Interviewer: The target is a bacterial DUF1491 domain-containing protein: MIIELKSEILINAGIRAAERNFTNAYVTKRGDSEAGAIFVKVDTLDGYAKLFTRNLKYDLINENDVVEFVNLYPDKKLQNIDIDKRITKEIQIDSDCWIVEIEDKEGRNPFQNLNC

The starting antibody Fv, numbered sequentially along each chain, is: VH: EVKLVESGGGLVQPGGSLSLSCAASGFIFRAFAMTWVRQPPGKALEWLALIRSKKEGETTEYSASVKGRFTISRDNSQSILYLQMNALRAEDSATYYCTRAYGKSYAVAYWGQGTTLTVSS VL: DIQMTQSPASLSVSVGETVTITCRATKNIGDSVAWYQQKQGRSPQLLVYAADLPFDGVPSRFSGSGSGTQFSLRINSLQSEDFGNYYCQHASPTSSTFGGGTKLEIK

Predicted structure:
Amino acid sequence: MIIELKSEILINAGIRAAERNFTNAYVTKRGDSEAGAIFVKVDTLDGYAKLFTRNLKYDLINENDVVEFVNLYPDKKLQNIDIDKRITKEIQIDSDCWIVEIEDKEGRNPFQNLNC
Amino acid sequence: EVKLVESGGGLVQPGGSLSLSCAASGFIFRAFAMTWVRQPPGKALEWLALIRSKKEGETTEYSASVKGRFTISRDNSQSILYLQMNALRAEDSATYYCTRAYGKSYAVAYWGQGTTLTVSS
Amino acid sequence: DIQMTQSPASLSVSVGETVTITCRATKNIGDSVAWYQQKQGRSPQLLVYAADLPFDGVPSRFSGSGSGTQFSLRINSLQSEDFGNYYCQHASPTSSTFGGGTKLEIK
């Protein structure tokens, strides 16, 4: 059986995960509640940031029942301005996307593996 | 994972008709535009048709090569995409791919494995 | 109607070289270009969308560039697994056109 998860449910779960870890997280742009793409910026507070999106290859629950977010630039270190330029372009392409911003010195993403 | 499984391909005589279907899973089907793309053996990819999401009215667009002969449709309750093909010609012989757009860019990240249509006498 | 002229039609190169494939649109299409890799017997895989945005999981050696009518896909430090066919696409909400393809062969 395949479980389809709405974007707003994932957003709410991720914000609660950030709260449990005492991590500042906030939605800077709301998207479509059902199917809006989700981008998570993690500002490492040193002029750099990471950008994550929902791993659509693993949208369905695997044997561990986990929804995964993956780093879009896993082998690069990008400045905030470069990440913000990408985010601006994603919004121009798809105004229905969600943007979440997180502040964490260690670059942790509470959204990275969500149990829903 | 997003999963797209095409079926309904086969051998058809010129002038005949065939309906392809695509079973979709792993996403909220009604929320996304869907397309058909084909590839004749050894040749380039060819976009054929799209049908928009339920929110966008399920409106359709067709390439000039198939407009008037092919009809794209969707059953959102069963998560099935269809392509009705009429007045088939030899040049319609190809592998047909069911695809979903990536977000709103309409680039194609999600492809089925394809189903093959052969039109010959 | 918008047509995409892709060049070269084929290319034979060695592992480790840098390759550039180009695509020209008949009208200004902004950044509405995607690039695909298709290996023999497989479905295409998206590499780049919106001219220069990498798709999830695509190695950093692949990069897209261009705007308007001229677009390029660059593959730095070519690997043996990169052989196959490459396609550009004008991707928009109302229509789409693929380029004619580029066959990339490894010497």
């Amino acid at each position: 059986m395949i479980i389809e998860l709405k974007s707003e449910i994932l957003i709410n779960a991720g914000i609660r995960a950030a709260e449990r870890n005492f991590t500042n997280a906030y939605v800077t742009k709301r998207g479509d509640s059902e199917a809006g793409a989700i981008f998570v910026k993690v500002d490492t507070l040193d002029g750099y940031a990471k950008l994550f999106t929902r791993n659509l290859k693993y949208d369905l629950i695997n044997e561990n029942d986990v929804v995964e977010f993956v780093n879009l630039y896993p082998d690069k270190k990008l400045q905030n301005i470069d990440i913000d330029k990408r985010i601006t372009k994603e919004i121009q392409i798809d105004s229905d996307c969600w943007i979440v911003e997180i502040e964490d010195k260690e670059g942790r993403n509470p959204f990275q593996n969500l149990n829903c | 994972e997003v999963k797209l499984v095409e079926s309904g391909g086969g051998l058809v005589q010129p002038g005949g008709s065939l309906s392809l279907s695509c079973a979709a899973s792993g996403f909220i089907f009604r929320a996304f535009a869907m397309t058909w793309v084909r590839q004749p053996p050894g040749k380039a990819l060819e976009w054929l048709a799209l049908i928009r999401s339920k929110k966008e009215g399920e409106t359709t667009e067709y390439s000039a090569s198939v407009k008037g002969r092919f009809t794209i449709s969707r059953d959102n309750s069963q998560s099935i995409l269809y392509l009705q093909m009429n007045a088939l010609r030899a040049e319609d012989s190809a592998t047909y791919y069911c695809t979903r757009a990536y977000g709103k860019s309409y680039a194609v990240a999600y492809w089925g494995q394809g189903t093959t249509l052969t039109v010959s006498s | 109607d918008i047509q995409m002229t892709q060049s070269p039609a084929s290319l034979s190169v060695s592992v480790g070289e840098t390759v550039t494939i180009t695509c020209r649109a008949t009208k200004n299409i902004g950044d509405s270009v995607a690039w695909y890799q298709q290996k023999q017997g497989r479905s295409p895989q998206l590499l780049v969308y919106a001219a220069d945005l990498p798709f999830d999981g695509v190695p950093s050696r692949f990069s897209g560039s261009g705007s308007g009518t001229q677009f390029s896909l660059r593959i730095n430090s070519l690997q043996s697994e990169d052989f196959g066919n490459y396609y550009c696409q004008h991707a928009s909400p109302t229509s789409s056109t693929f380029g004619g393809g580029t066959k990339l062969e490894i010497k």

Designer: Every structure and outcome here comes from computational prediction, and none has been measured.

Interviewer: Take heavy Y110->M in CDR-H3, where the tyrosine rests against target L56. Where does this mutant stand relative to the starting design?

Designer: Ahead in predicted binding, so it becomes the parent. Methionine keeps the L56 contact, while heavy I28 leaves target E34 and light Y49 leaves target I93. A flexible, nonpolar chain may fit the leucine more comfortably, though the contacts alone don't explain the gain.

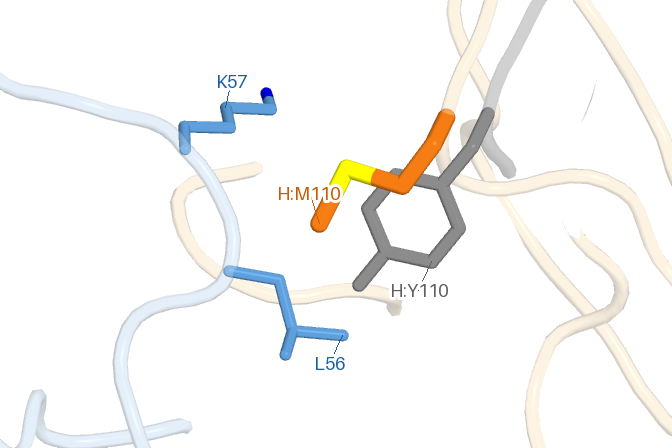
Heavy Y110->M beside target L56 and K57, with the old side chain gray, the new one orange and target residues blue. Throughout, dashed lines are the polar contacts of just the one model drawn; the text goes by what most predictions agree on, which may be fewer bonds.

Interviewer: Light L53, in CDR-L2, lies against target R86 and K89. What does L53->F do to affinity?

Designer: It lowers predicted affinity, and the parent stays. The ring keeps those helix contacts and adds target E90. Elsewhere, heavy G26 makes a backbone hydrogen bond with target E4, and light D56 engages target N55 and L56. Nothing there accounts for the drop, so more contact need not mean a better design.

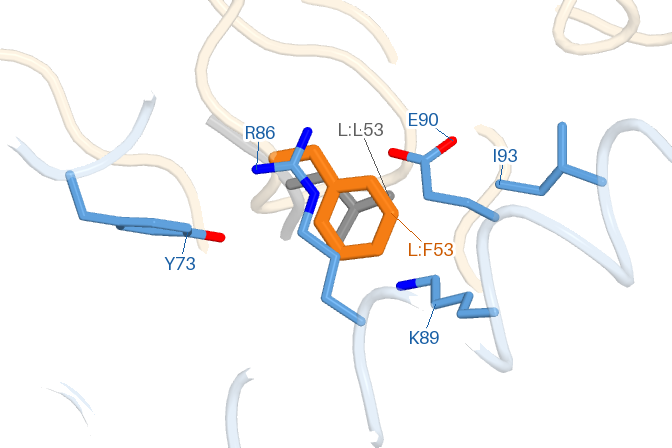
Light L53->F with target R86, K89 and E90.

Interviewer: Heavy Y102, in CDR-H3, only grazes target F39. Does Y102->W leave binding unchanged?

Designer: Yes, it is predicted to be about the same, so tyrosine stays. Tryptophan settles against target L56, heavy I28 regains target E34, and light D56 hydrogen-bonds to the target's L56 backbone. The larger ring seems to be accommodated without benefit.

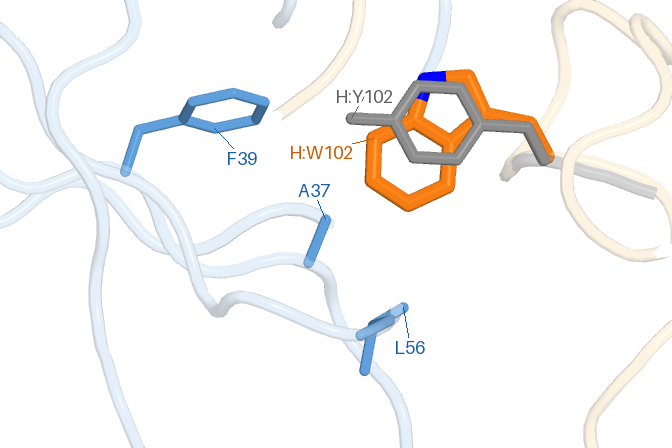
Heavy Y102->W with target A37, F39 and L56.

Interviewer: Heavy K104, also in CDR-H3, touches target I93 and D94 and forms a salt bridge with D96. Would K104->Q make binding worse or better?

Designer: Worse, by prediction, so lysine is retained. Glutamine still meets I93 and D94, and the mutant gains a backbone hydrogen bond to I93, but the salt bridge is gone. This acidic target loop probably favors a positive charge.

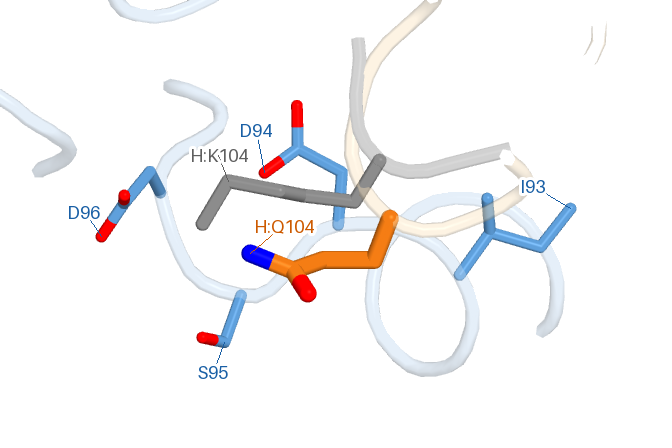
Heavy K104->Q with target I93, D94 and D96.

Interviewer: Heavy F27, in CDR-H1, just brushes target E4. How does F27->W compare with the parent?

Designer: Level in predicted binding, and it is not carried forward. Tryptophan finds no lasting contact with the target, although neighboring heavy I28 picks up target E34. The extra ring area apparently has nothing to cover.

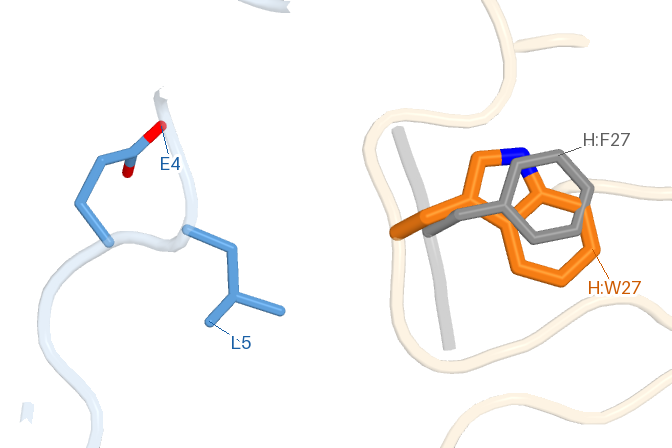
Heavy F27->W near target E4 and L5.

Interviewer: And what does heavy F27->Y, replacing that same lightly engaged phenylalanine, do to affinity?

Designer: Nothing meaningful; computed affinity holds steady and phenylalanine stays. Tyrosine merely skims target L60. With both substitutions neutral, the choice of aromatic ring seems to matter little here.

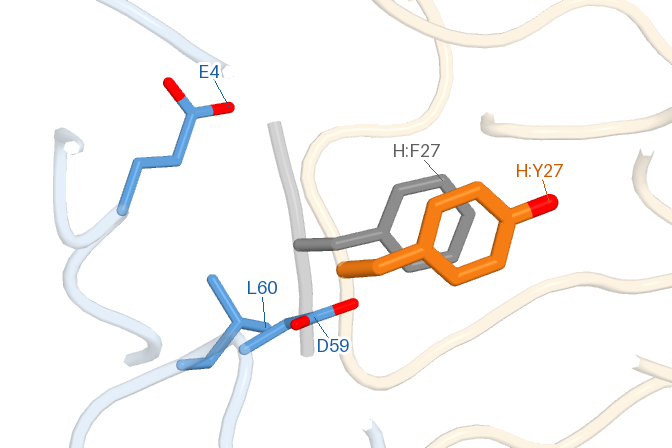
Heavy F27->Y near target E4, D59 and L60.

Interviewer: Heavy R30, in CDR-H1, makes a salt bridge with target E34. Is binding unchanged by R30->H?

Designer: Yes, roughly, in the prediction, so the parent stands. Histidine hardly reaches E34, while heavy I28 comes to rest against it. That contact may compensate, or the salt bridge may simply contribute little.

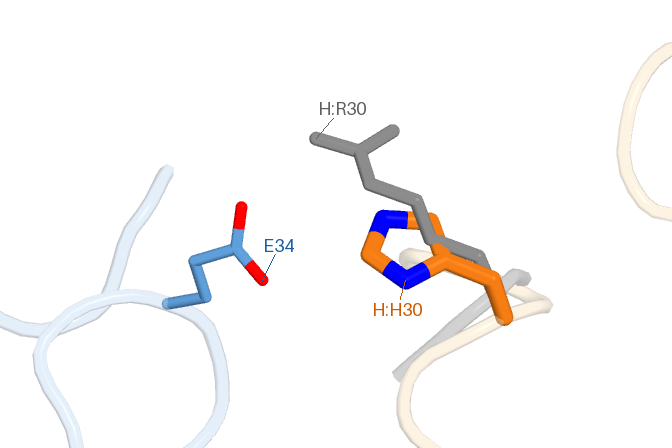
Heavy R30->H with target E34.

Interviewer: Light D56, in CDR-L2, is in faint contact with target N55, L56, K57, V70 and L72. Would D56->M hurt or help?

Designer: It improves predicted binding greatly, and this mutant becomes the parent. Methionine packs against target N55, L56, K57 and V70, and heavy I28 recovers target E34. Leucine, valine and the stem of a lysine offer nonpolar surface. Methionine can probably cover it without the cost of stripping water from a charged aspartate.

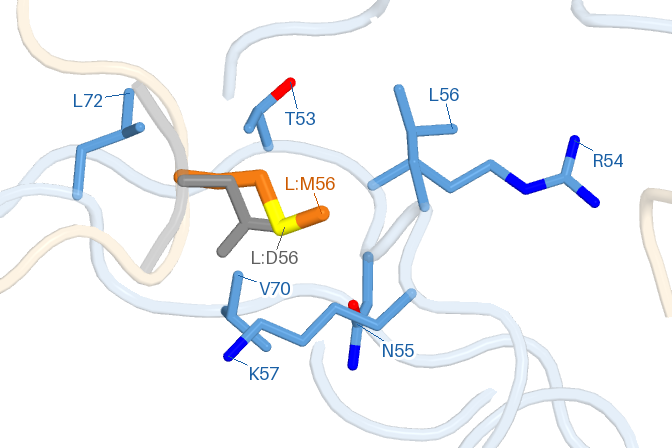
Light D56->M with target N55, L56, K57 and V70.

Interviewer: Consider heavy F32->Y/R100->F/S105->V. F32 in CDR-H1 sits on target A35, while in CDR-H3, R100 grazes target L56 and S105 grazes target I93. Where does this mutant stand?

Designer: Behind the parent in predicted binding, so none is kept. Tyrosine stays on A35 and hydrogen-bonds to its backbone, valine packs against I93, and phenylalanine still scarcely meets L56. These contacts don't explain the decline, and no single substitution can be blamed.

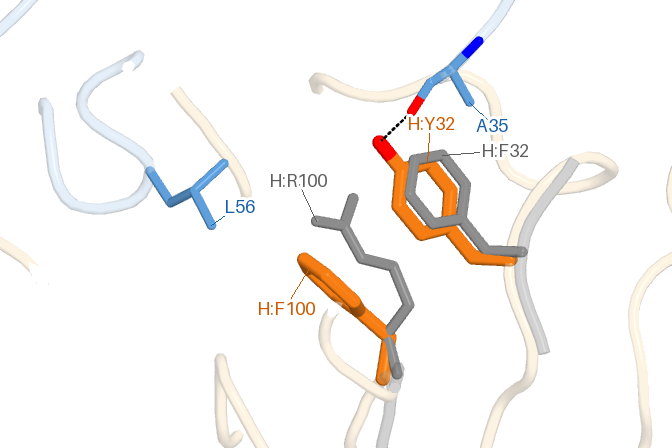
Heavy F32->Y and R100->F with target A35 and L56.

Interviewer: Now heavy G103->Y with light P54->E/M56->D. The CDR-H3 glycine barely reaches target D94. The CDR-L2 proline lies against target Y73 and hydrogen-bonds through its backbone to target R86, and the methionine covers target N55, L56, K57 and V70. What happens to affinity?

Designer: It is predicted to fall, and the parent stays. Tyrosine reaches target G36 and A37. Glutamate keeps the backbone bond and adds a salt bridge to R86, but gives up Y73. Aspartate holds only V70, and heavy K104 loses its bridge to target D96. Undoing the helpful methionine is a plausible cause, though the other substitutions may contribute.

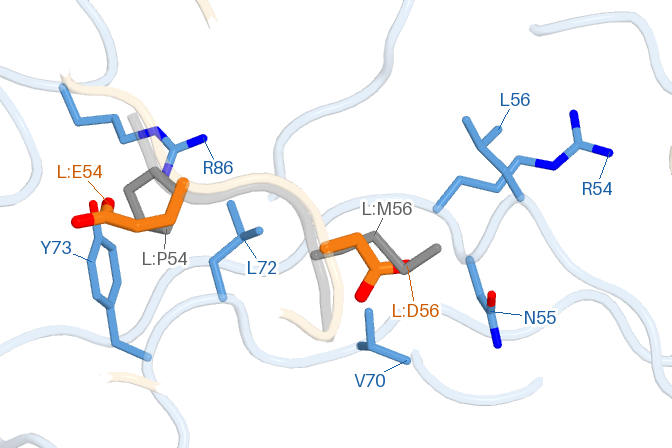
Light P54->E and M56->D with target N55, L56, V70, Y73 and R86.

Interviewer: Heavy F32 rests on target A35. Does F32->G leave binding as it is?

Designer: Yes, predicted binding is about the same, and phenylalanine remains. Glycine makes no stable target contact, and heavy M110 also slips off target L56. Since the whole side chain can go, its contact with that small alanine probably adds little.

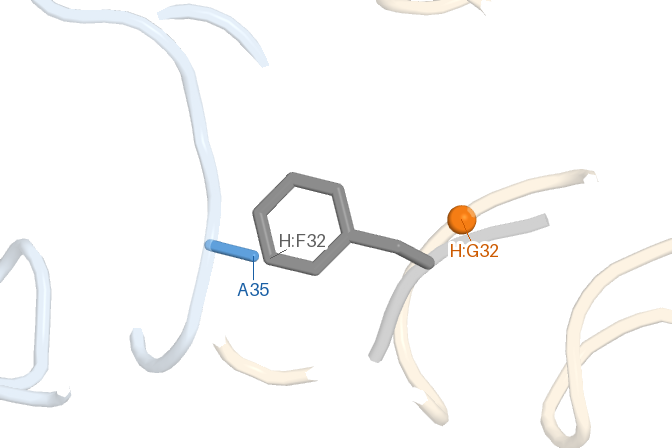
Heavy F32->G with target A35.

Interviewer: Light Y49, a framework residue, hydrogen-bonds to target R86 and E90 and leans on E90. Would Y49->W be worse or better for binding?

Designer: Far worse in the prediction, so tyrosine stays. Tryptophan touches target E90 and I93 but makes neither hydrogen bond. Light M56 trades target K57 for R54, and light S60 engages target D75. The tyrosine hydroxyl likely anchors the binder to the charged helix in a way the bulkier ring cannot.

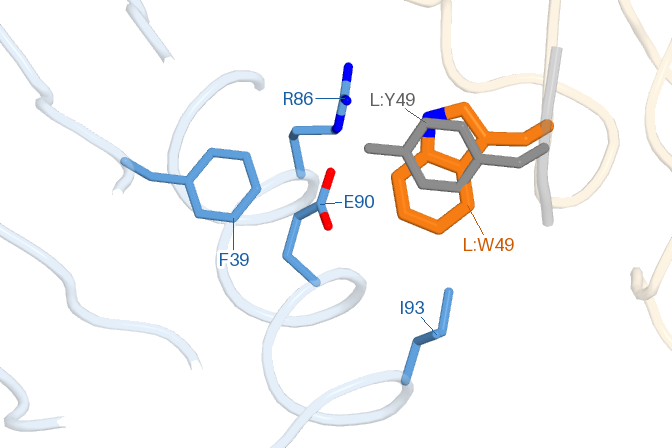
Light Y49->W with target R86, E90 and I93.

Interviewer: Take heavy I28->S with light L53->F/A91->V. I28 in CDR-H1 contacts target E4, K6 and E34, L53 contacts target R86 and K89, and A91 in CDR-L3 has no regular target partner. How does this compare with the parent?

Designer: It comes out ahead in predicted binding, and all three substitutions enter the parent. Serine hydrogen-bonds to E34, phenylalanine adds target E90, and valine stays clear of the target. Heavy V2 now meets target I3 and E4, and heavy G26 makes a backbone hydrogen bond with E4. Meanwhile, heavy M110 leaves target L56, and light A50 and D52 lose their bonds to target K89.

A closer fit at the target's N-terminus may help, but no substitution can take the credit. Light L53->F alone was unfavorable in an earlier parent, and it produced the G26 bond there too.

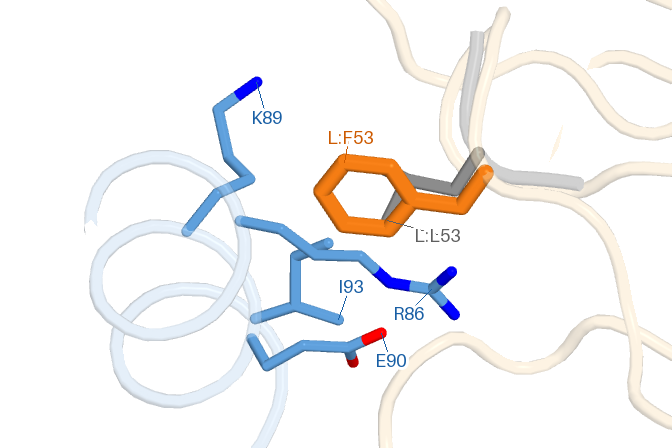
Light L53->F with target R86, K89, E90 and I93.

Interviewer: Light F55, in CDR-L2, presses against target L56. What does F55->V do to affinity?

Designer: It lowers predicted affinity sharply, so phenylalanine is kept. Valine loses steady contact with the target, light M56 also comes off L56, and light P54 loses its backbone bond to target R86. Heavy V2 leaves target Y58 and bonds to the backbone of target I2. The ring probably both covers the leucine and holds its own loop in place.

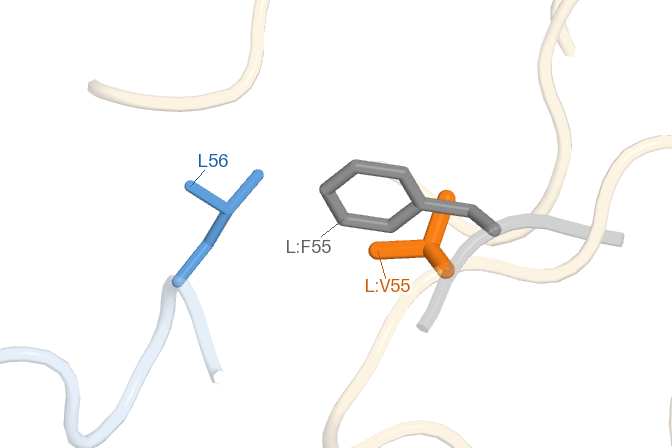
Light F55->V with target L56.

Interviewer: Consider heavy Y102->H with light D31->N/A50->S. Y102 now lies against target A37 and L56, D31 in CDR-L1 forms a salt bridge with target K89, and A50 in CDR-L2 brushes target I93. Is binding unchanged?

Designer: No, predicted binding goes down, and the parent stays. Histidine only skims L56, asparagine has no lasting contact, and serine still just brushes I93. Light P54 also loses its backbone bond to target R86. Reduced packing and the missing salt bridge could both matter, but their effects can't be separated.

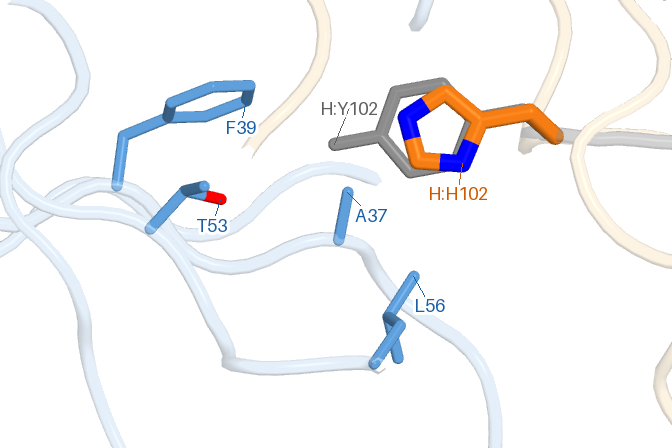
Heavy Y102->H with target A37, F39 and L56.

Interviewer: Which design is best overall, and what does this target want from a binder?

Designer: The best carries heavy I28->S/Y110->M and light L53->F/D56->M/A91->V. It is predicted to bind far better than the start, with a confidently modelled interface. Its sequence is: VH: EVKLVESGGGLVQPGGSLSLSCAASGFSFRAFAMTWVRQPPGKALEWLALIRSKKEGETTEYSASVKGRFTISRDNSQSILYLQMNALRAEDSATYYCTRAYGKSYAVAMWGQGTTLTVSS VL: DIQMTQSPASLSVSVGETVTITCRATKNIGDSVAWYQQKQGRSPQLLVYAADFPFMGVPSRFSGSGSGTQFSLRINSLQSEDFGNYYCQHVSPTSSTFGGGTKLEIK

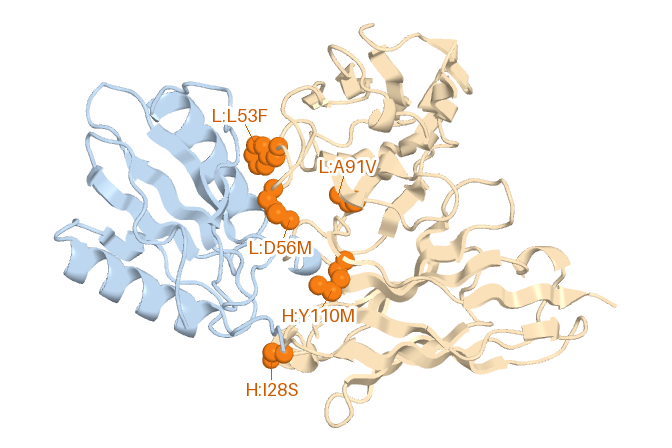
The final complex, with the target pale blue, the binder pale orange and side chains that differ from the start as orange spheres.

Designer: The predictions favor nonpolar cover around target L56 and V70, from an aromatic ring at light 55 and methionine at light 56. They favor tyrosine at light 49, hydrogen-bonding to target R86 and E90, and a positive side chain at heavy 104 facing target D96. Methionine is preferred to tyrosine at heavy 110, for reasons that remain unclear.

Heavy S28 and light F53 and V91 are supported only as a set. An aromatic ring at heavy 102 and aspartate at light 31, facing target K89, look worth keeping, on weaker evidence. Heavy 27, 30 and 32 tolerate the single substitutions tried.

The predictions argue against shrinking light F55, swapping light Y49 for tryptophan, returning aspartate to light 56 or removing the charge at heavy 104. Added contacts alone are a poor guide, since several mutants gain them and still fall behind.